# Side-chain preferences of a minibinder against 6-carboxy-5,6,7,8-tetrahydropterin synthase

The starting design is a 63-residue minibinder that lays its first and third helices across loops and strands of bacterial 6-carboxy-5,6,7,8-tetrahydropterin synthase. All structures and binding effects here are model predictions, and experiments might show something different.

Target sequence: MEIFKVFHIDAAHRLPNVPPGHKCANLHGHSFRIEIHLKGPVDPHLGWVIDFADITVAFQPLYNQLDHKYLNDIEGLSNPTSENLAVWIWERLHVTLPQLSKVVVQESTGSGCIYRGEENNIMPASSTD

Starting binder sequence: GQYERYVARLEELLMKIFKLIKEGKKENGRVVLRIAEDQVKKINPEDAREYQKVIKIIKRMLQ

Predicted complex (target, then binder):
């Protein structure tokens, strides 16, 4: 059984590595929709995977670090794409929620990023020289 | 042109506020914010709306 909870943050960011003249190179604010998904068996007595409130408690420290912040100044988010934000959330939340199955990050209603903890899907940064 | 210079100046002011906050200089950040708020009045309403989202975030950071 998979369950999920939605969180909304507002944050300022810019994407420092996009081509010159790209709109995302400029400073702007976004509302981010974040989905936290867990997967596991339904408890035969309680009838749930876990209490949804436990998801809220686990996410609260990350919410406090992200909401109404400048993302580029957060350790590990110097290039704050939706993909990098999803990975950043996974790495910190997976420790406290071992049943975490995916993180969804949306900057708009029509598109988003889904991360399932597959580290081999992240293209390695190349060193030039 | 002239319009792009106004937008570039506004972005510089907003980035300066983030730097001042990171350095623990919130009072200096509030002074720069007042200047940035005056500059946002000089740009067109659609672009002003985008920078007002950033200003709202900055106001929360400066509390």
């Amino acid at each position: 059984m998979e369950i999920f909870k939605v969180f909304h943050i507002d944050a300022a960011h810019r994407l420092p590595n996009v081509p010159p003249g790209h709109k995302c190179a400029n400073l702007h604010g976004h509302s981010f929709r974040i989905e936290i998904h867990l997967k596991g068996p339904v408890d035969p007595h309680l009838g749930w995977v876990i209490d949804f409130a436990d998801i809220t408690v686990a996410f609260q420290p990350l919410y406090n670090q992200l909401d109404h912040k400048y993302l580029n100044d957060i350790e590990g988010l110097s290039n704050p794409t939706s993909e990098n934000l999803a990975v950043w959330i996974w790495e910190r939340l997976h420790v406290t929620l071992p049943q975490l199955s995916k993180v969804v990050v949306q900057e708009s209603t029509g598109s988003g990023c889904i991360y399932r903890g597959e580290e081999n899907n992240i293209m390695p940064a190349s060193s030039t020289d | 042109g002239q319009y792009e210079r106004y937008v570039a100046r506004l972005e510089e002011l907003l980035m300066k506020i983030f730097k001042l906050i990171k350095e623990g200089k919130k009072e200096n950040g509030r002074v720069v914010l007042r200047i940035a708020e005056d500059q946002v009045k000089k740009i067109n309403p659609e672009d002003a709306r985008e920078y007002q989202k950033v200003i709202k975030i900055i106001k929360r950071m400066l509390q």

On binder helix 1, E11 rests against target N26, while L14, M15 and F18 gather around target L27. M15 and F18 also reach target Y70, and M15 meets target R14. On helix 3, K53 lies against target G29, V54 against target L27 and H28, and I57 against target D10, A11, A12, H68 and K69. Binder R60 forms a salt bridge with target D67 and a hydrogen bond to target H68, and M61 leans on target K69.

## Helix 1 and the surrounding scaffold

The first candidate combines E11V and F18Y, and computed binding goes down sharply. The binder cannot be placed reliably, so the effect of removing a carboxylate cannot be separated from that of adding a hydroxyl to the ring.

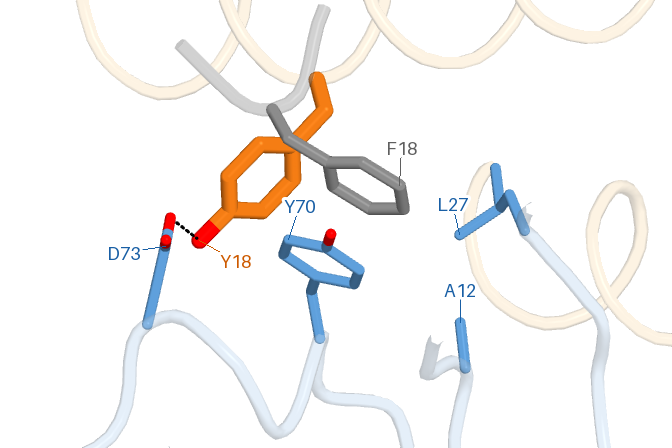
Binder F18Y beside target A12, L27, Y70 and D73, with the old side chain gray, the new one orange and target residues blue. These views use one predicted model apiece and draw its polar contacts as dashes; some don't hold up in repeat predictions, and the text doesn't count them.

M15L comes out ahead in the prediction and becomes the current lead. Leucine keeps the contacts with target R14 and L27 and gives up Y70, while binder F18 now reaches target A12. A branched, less flexible side chain may settle against this patch at a lower cost in conformational freedom.

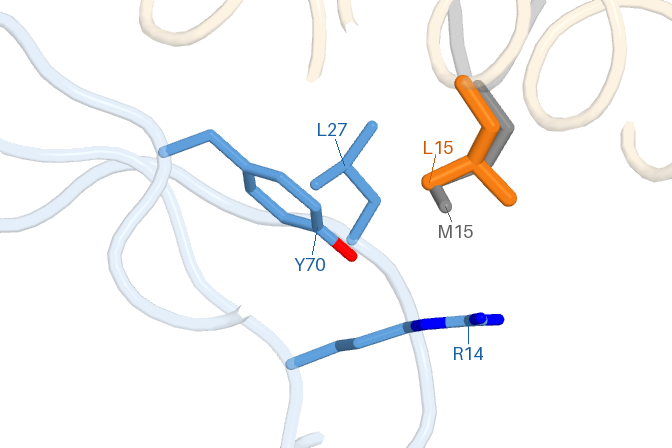
Binder M15L with target R14, L27 and Y70.

Adding I35Q and K59E brings a predicted gain, and both join M15L in the current lead. Neither position, on helices 2 and 3 respectively, holds a lasting contact with the target before or after, so the contacts do not explain the gain.

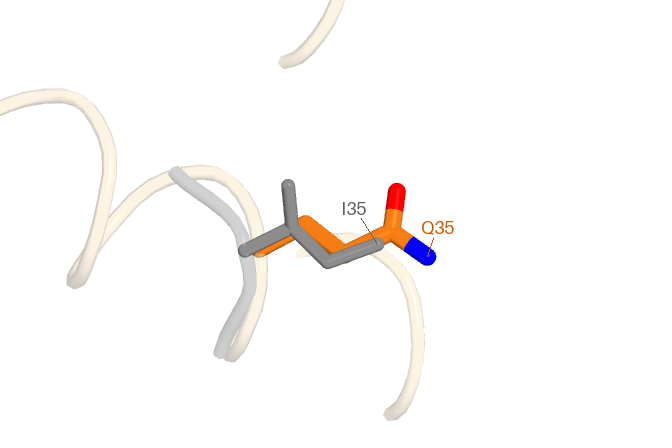
Binder I35Q, with no target residue near enough to draw.

## Binder position 18 and target Y70

With E11I, F18S and Y51E, predicted affinity is far lower, and no dependable pose emerges. In the current lead, E11 touches target N26 and hydrogen-bonds to the backbone of target L27, F18 covers target A12, L27 and Y70, and Y51 on helix 3 grazes the target. Losing the hydrogen bond or the ring could each be costly.

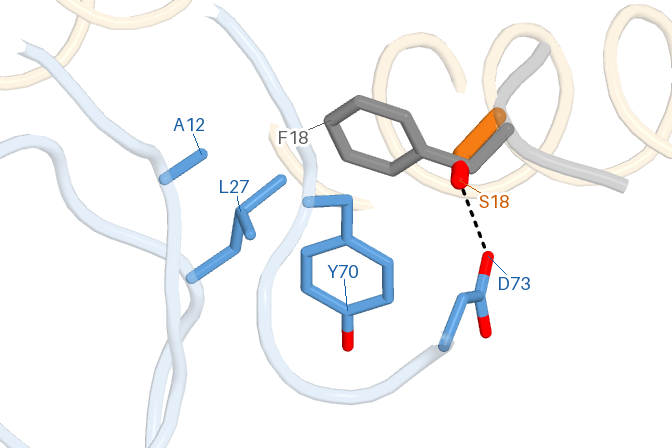
Binder F18S with target A12, L27, Y70 and D73.

The pair F18P and K56M gives a large predicted loss. Proline retains only target Y70, binder L15 leaves target R14, and M56 on helix 3 merely brushes target H68. Proline is the likelier cause, since it is small and lacks the backbone NH that a helix uses for hydrogen bonding.

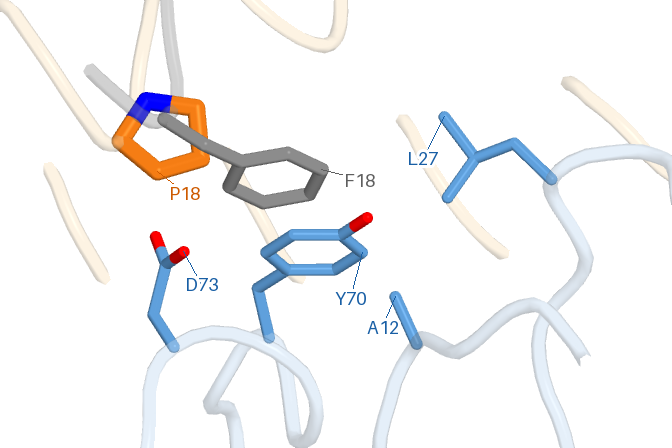
Binder F18P with target A12, L27, Y70 and D73.

F18M alone is predicted to bind worse. Methionine stays against target Y70 but loses A12 and L27. Hydrophobicity alone seems insufficient here, as a thin, flexible chain spans less of the patch than a flat ring.

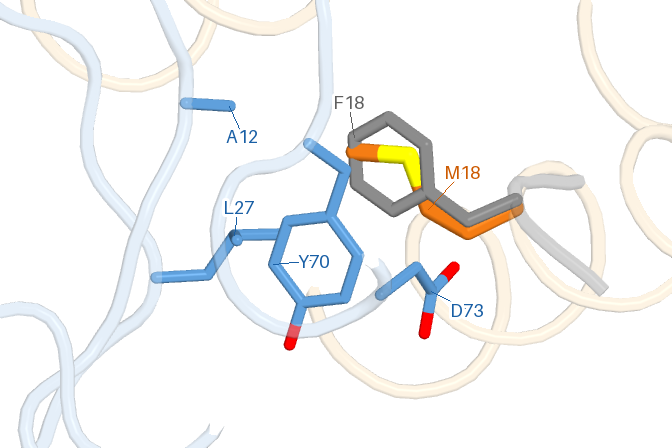
Binder F18M with target A12, L27, Y70 and D73.

## The target loop around H68 and K69

M61H, near the end of helix 3, sends computed binding far down. Methionine touches target H68 and K69 in the current lead, whereas histidine keeps only K69. Binder L15 also parts from target R14, F18 from target L27, and R60 loses its hydrogen bond. With V54 newly meeting target A12 and I57 target D10, the polar ring appears to shift the whole binder.

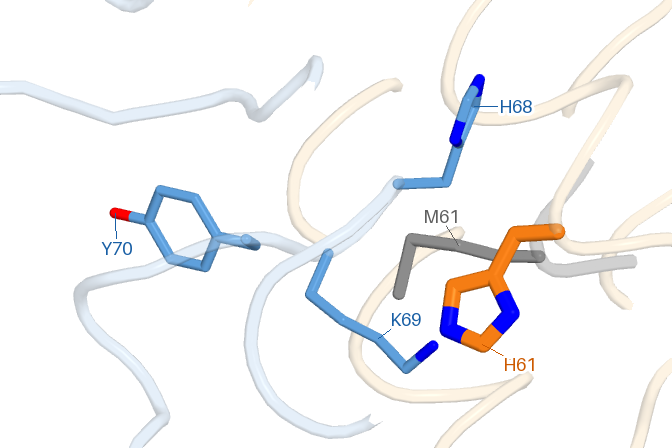
Binder M61H with target H68, K69 and Y70.

M61Y comes out far behind in the prediction. Tyrosine keeps target H68 and loses K69, and binder L15, F18 and R60 suffer the same losses as with histidine. This site may need a pliable side chain that can follow the loop more closely than a rigid ring.

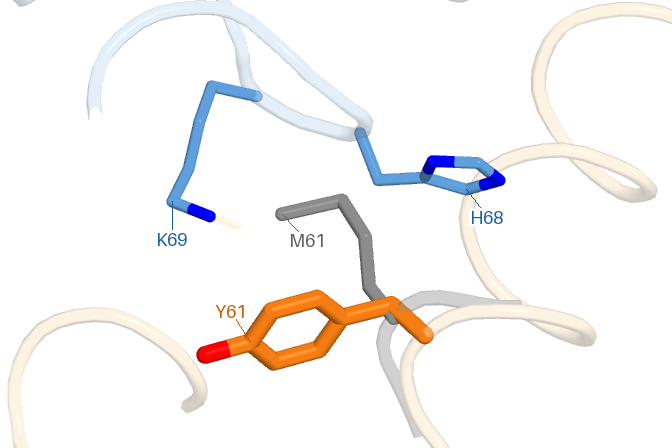
Binder M61Y with target H68 and K69, the old binder superimposed on the new pose.

R60H leaves predicted affinity essentially unchanged and is not carried forward. Histidine still lies against target H68, without arginine's hydrogen bond. That bond therefore seems to contribute little, and its loss is unlikely to account for the results at position 61.

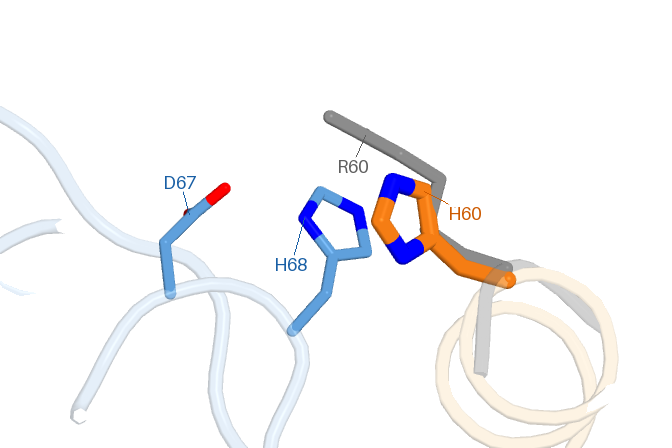
Binder R60H with target D67 and H68.

F18W with K22L comes out about level in the prediction, so the current lead stands. Tryptophan keeps target A12 and Y70, trades L27 for K69, and hydrogen-bonds to the backbone of target H68. L22 drops lysine's faint touch on target D73. Elsewhere, binder E11 gains a salt bridge with target R14 as L15 leaves that residue, and I57 exchanges target A12 for D10. These changes may roughly cancel.

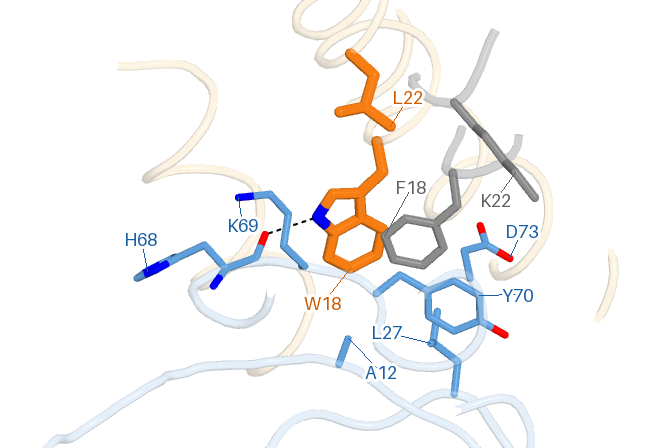
Binder F18W and K22L with target A12, L27, H68, K69, Y70 and D73.

## Binder positions 15 and 57 and their neighbors

L15W is predicted to bind much worse. In the current lead, leucine sits against target R14 and Y70, while the tryptophan variant has no reliable placement. The indole is probably too bulky for a site that accepts leucine or methionine.

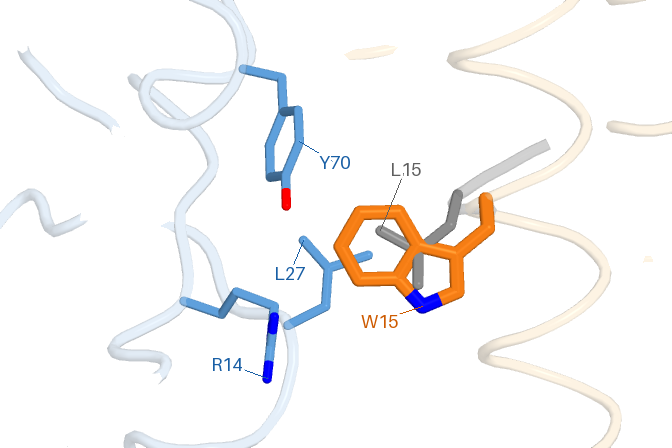
Binder L15W with target R14, L27 and Y70.

For I57D, computed binding falls steeply. Isoleucine lies on target A11, A12 and H68, and with aspartate the pose becomes uncertain. A carboxylate would presumably have to shed water against alanines that offer little in return, and nearby target D10 may repel it.

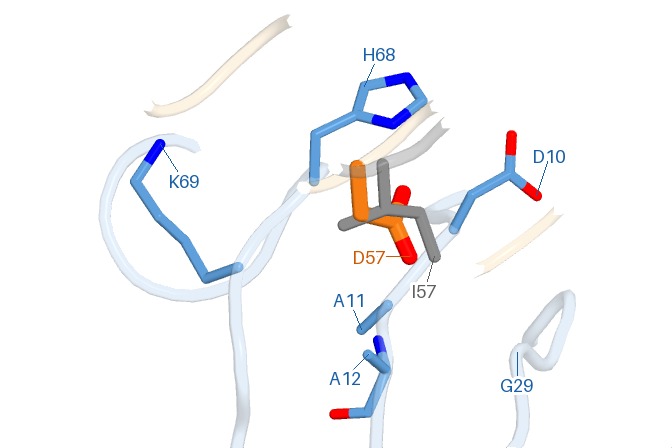
Binder I57D with target D10, A11, A12, G29, H68 and K69.

Combining L15W and M61N produces a large predicted loss. Tryptophan only skims target R14, L27 and Y70, and asparagine replaces methionine's packing with a hydrogen bond to the backbone of target H68. Binder E11 also loses its hold on target N26 and L27. Because L15W is so costly alone, the share due to M61N is unclear.

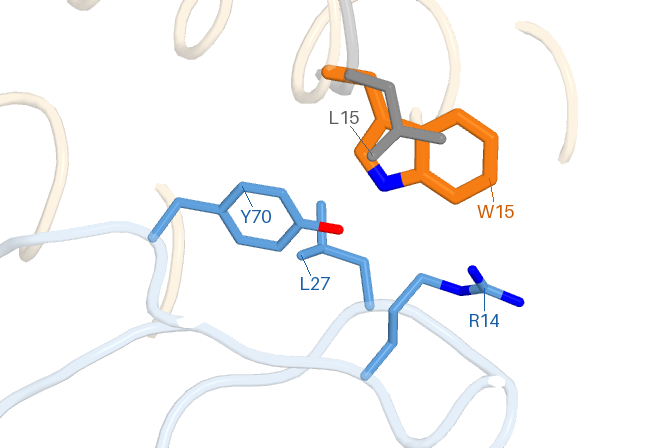
Binder L15W with target R14, L27 and Y70.

The candidate carrying E11D, Y51R and I57L has much lower predicted affinity. The shorter D11 hardly reaches target N26 and L27 and loses the backbone hydrogen bond, while R51 stays as peripheral as tyrosine. L57 swaps target A12 for D10, and binder L15 leaves target R14. Reduced reach at 11 and altered branching at 57 are both plausible causes.

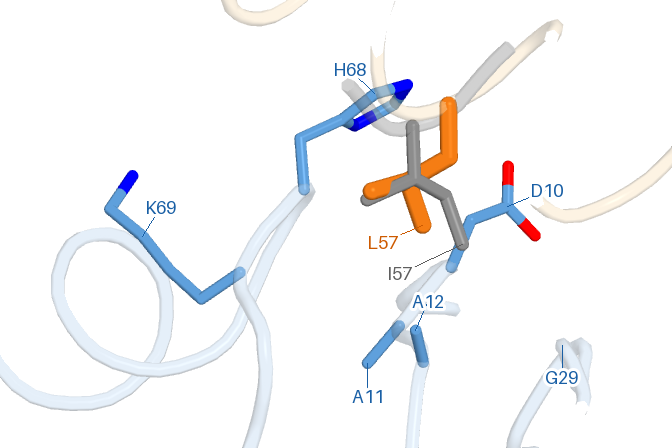
Binder I57L with target D10, A11, A12, G29, H68 and K69.

E11N together with V54F falls far behind in the prediction, leaving no trustworthy pose. Asparagine may be too short to reach the backbone of target L27, and phenylalanine may crowd the spot where valine meets target L27 and H28. The two effects cannot be told apart.

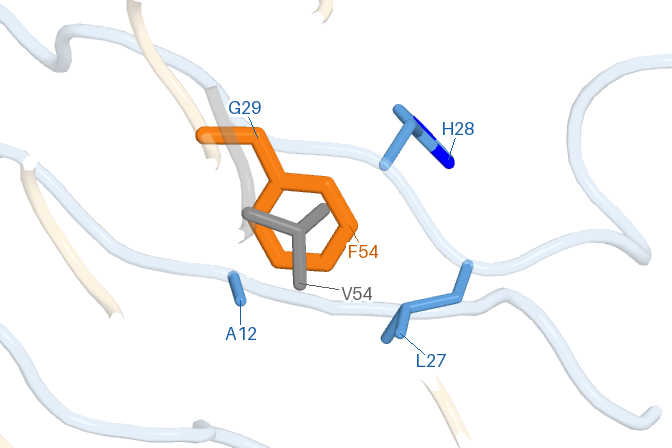
Binder V54F with target A12, L27, H28 and G29.

I57T lowers computed binding greatly. Threonine keeps target A12 and H68 and picks up K69, but loses A11. It branches as isoleucine does yet is smaller and polar, which suggests that nonpolar bulk matters here.

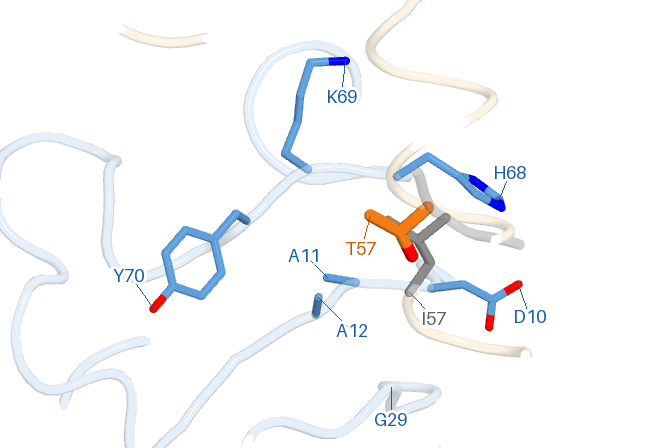
Binder I57T with target D10, A11, A12, G29, H68, K69 and Y70.

## Helix 3 and the adjoining loop

A candidate with K53H, K56N and I57E is predicted to bind far worse, and its placement is unresolved. In the current lead, K53 only grazes target G29 and K56 has no persistent partner. The charge at 57 is thus the likeliest cause, in keeping with I57D.

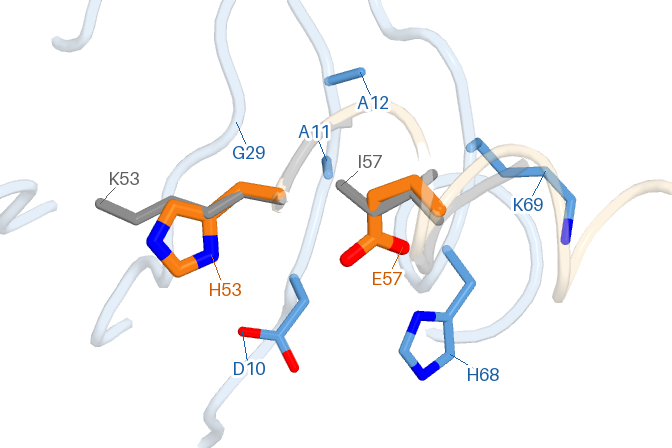
Binder I57E and K53H with target D10, A11, A12, G29, H68 and K69.

With I43L, R49K and Q52R, computed binding goes up, and all three enter the current lead. Position 43 lies in a loop and the others on helix 3, none in steady contact with the target before or after. An effect on the binder's own fold or surface charge is possible, but the contacts offer no explanation.

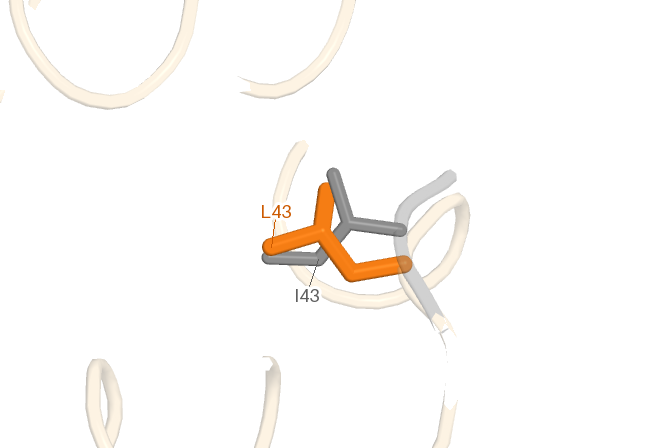
Binder I43L, with no target residue near enough to draw.

## The interface as a whole

The best design carries M15L, I35Q, I43L, R49K, Q52R and K59E, and is predicted to bind far better than the start. Among the substituted residues, only L15 steadily touches the target.

Best binder sequence: GQYERYVARLEELLLKIFKLIKEGKKENGRVVLRQAEDQVKKLNPEDAKEYRKVIKIIERMLQ

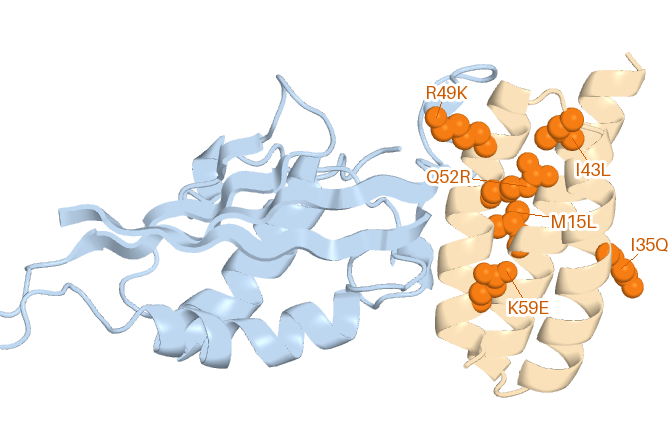
The whole final complex, with the target pale blue, the binder pale orange and side chains that differ from the start as orange spheres.

The predictions favor a binder that surrounds target L27 with nonpolar side chains, here L14, L15, F18 and V54. Position 15 does best with leucine and position 18 with an aromatic ring, either phenylalanine or possibly tryptophan, which is tested only alongside K22L. On helix 3, they favor isoleucine at 57 against target A11, A12 and H68, and methionine at 61 against target K69, while position 60 accepts arginine or histidine. Binder E11, with its hydrogen bond to the target backbone, and the compact V54 seem worth keeping, although neither is varied alone.

The predictions disfavor acidic or small polar residues at 57, tryptophan at 15, histidine or tyrosine at 61, and removal of the aromatic ring at 18.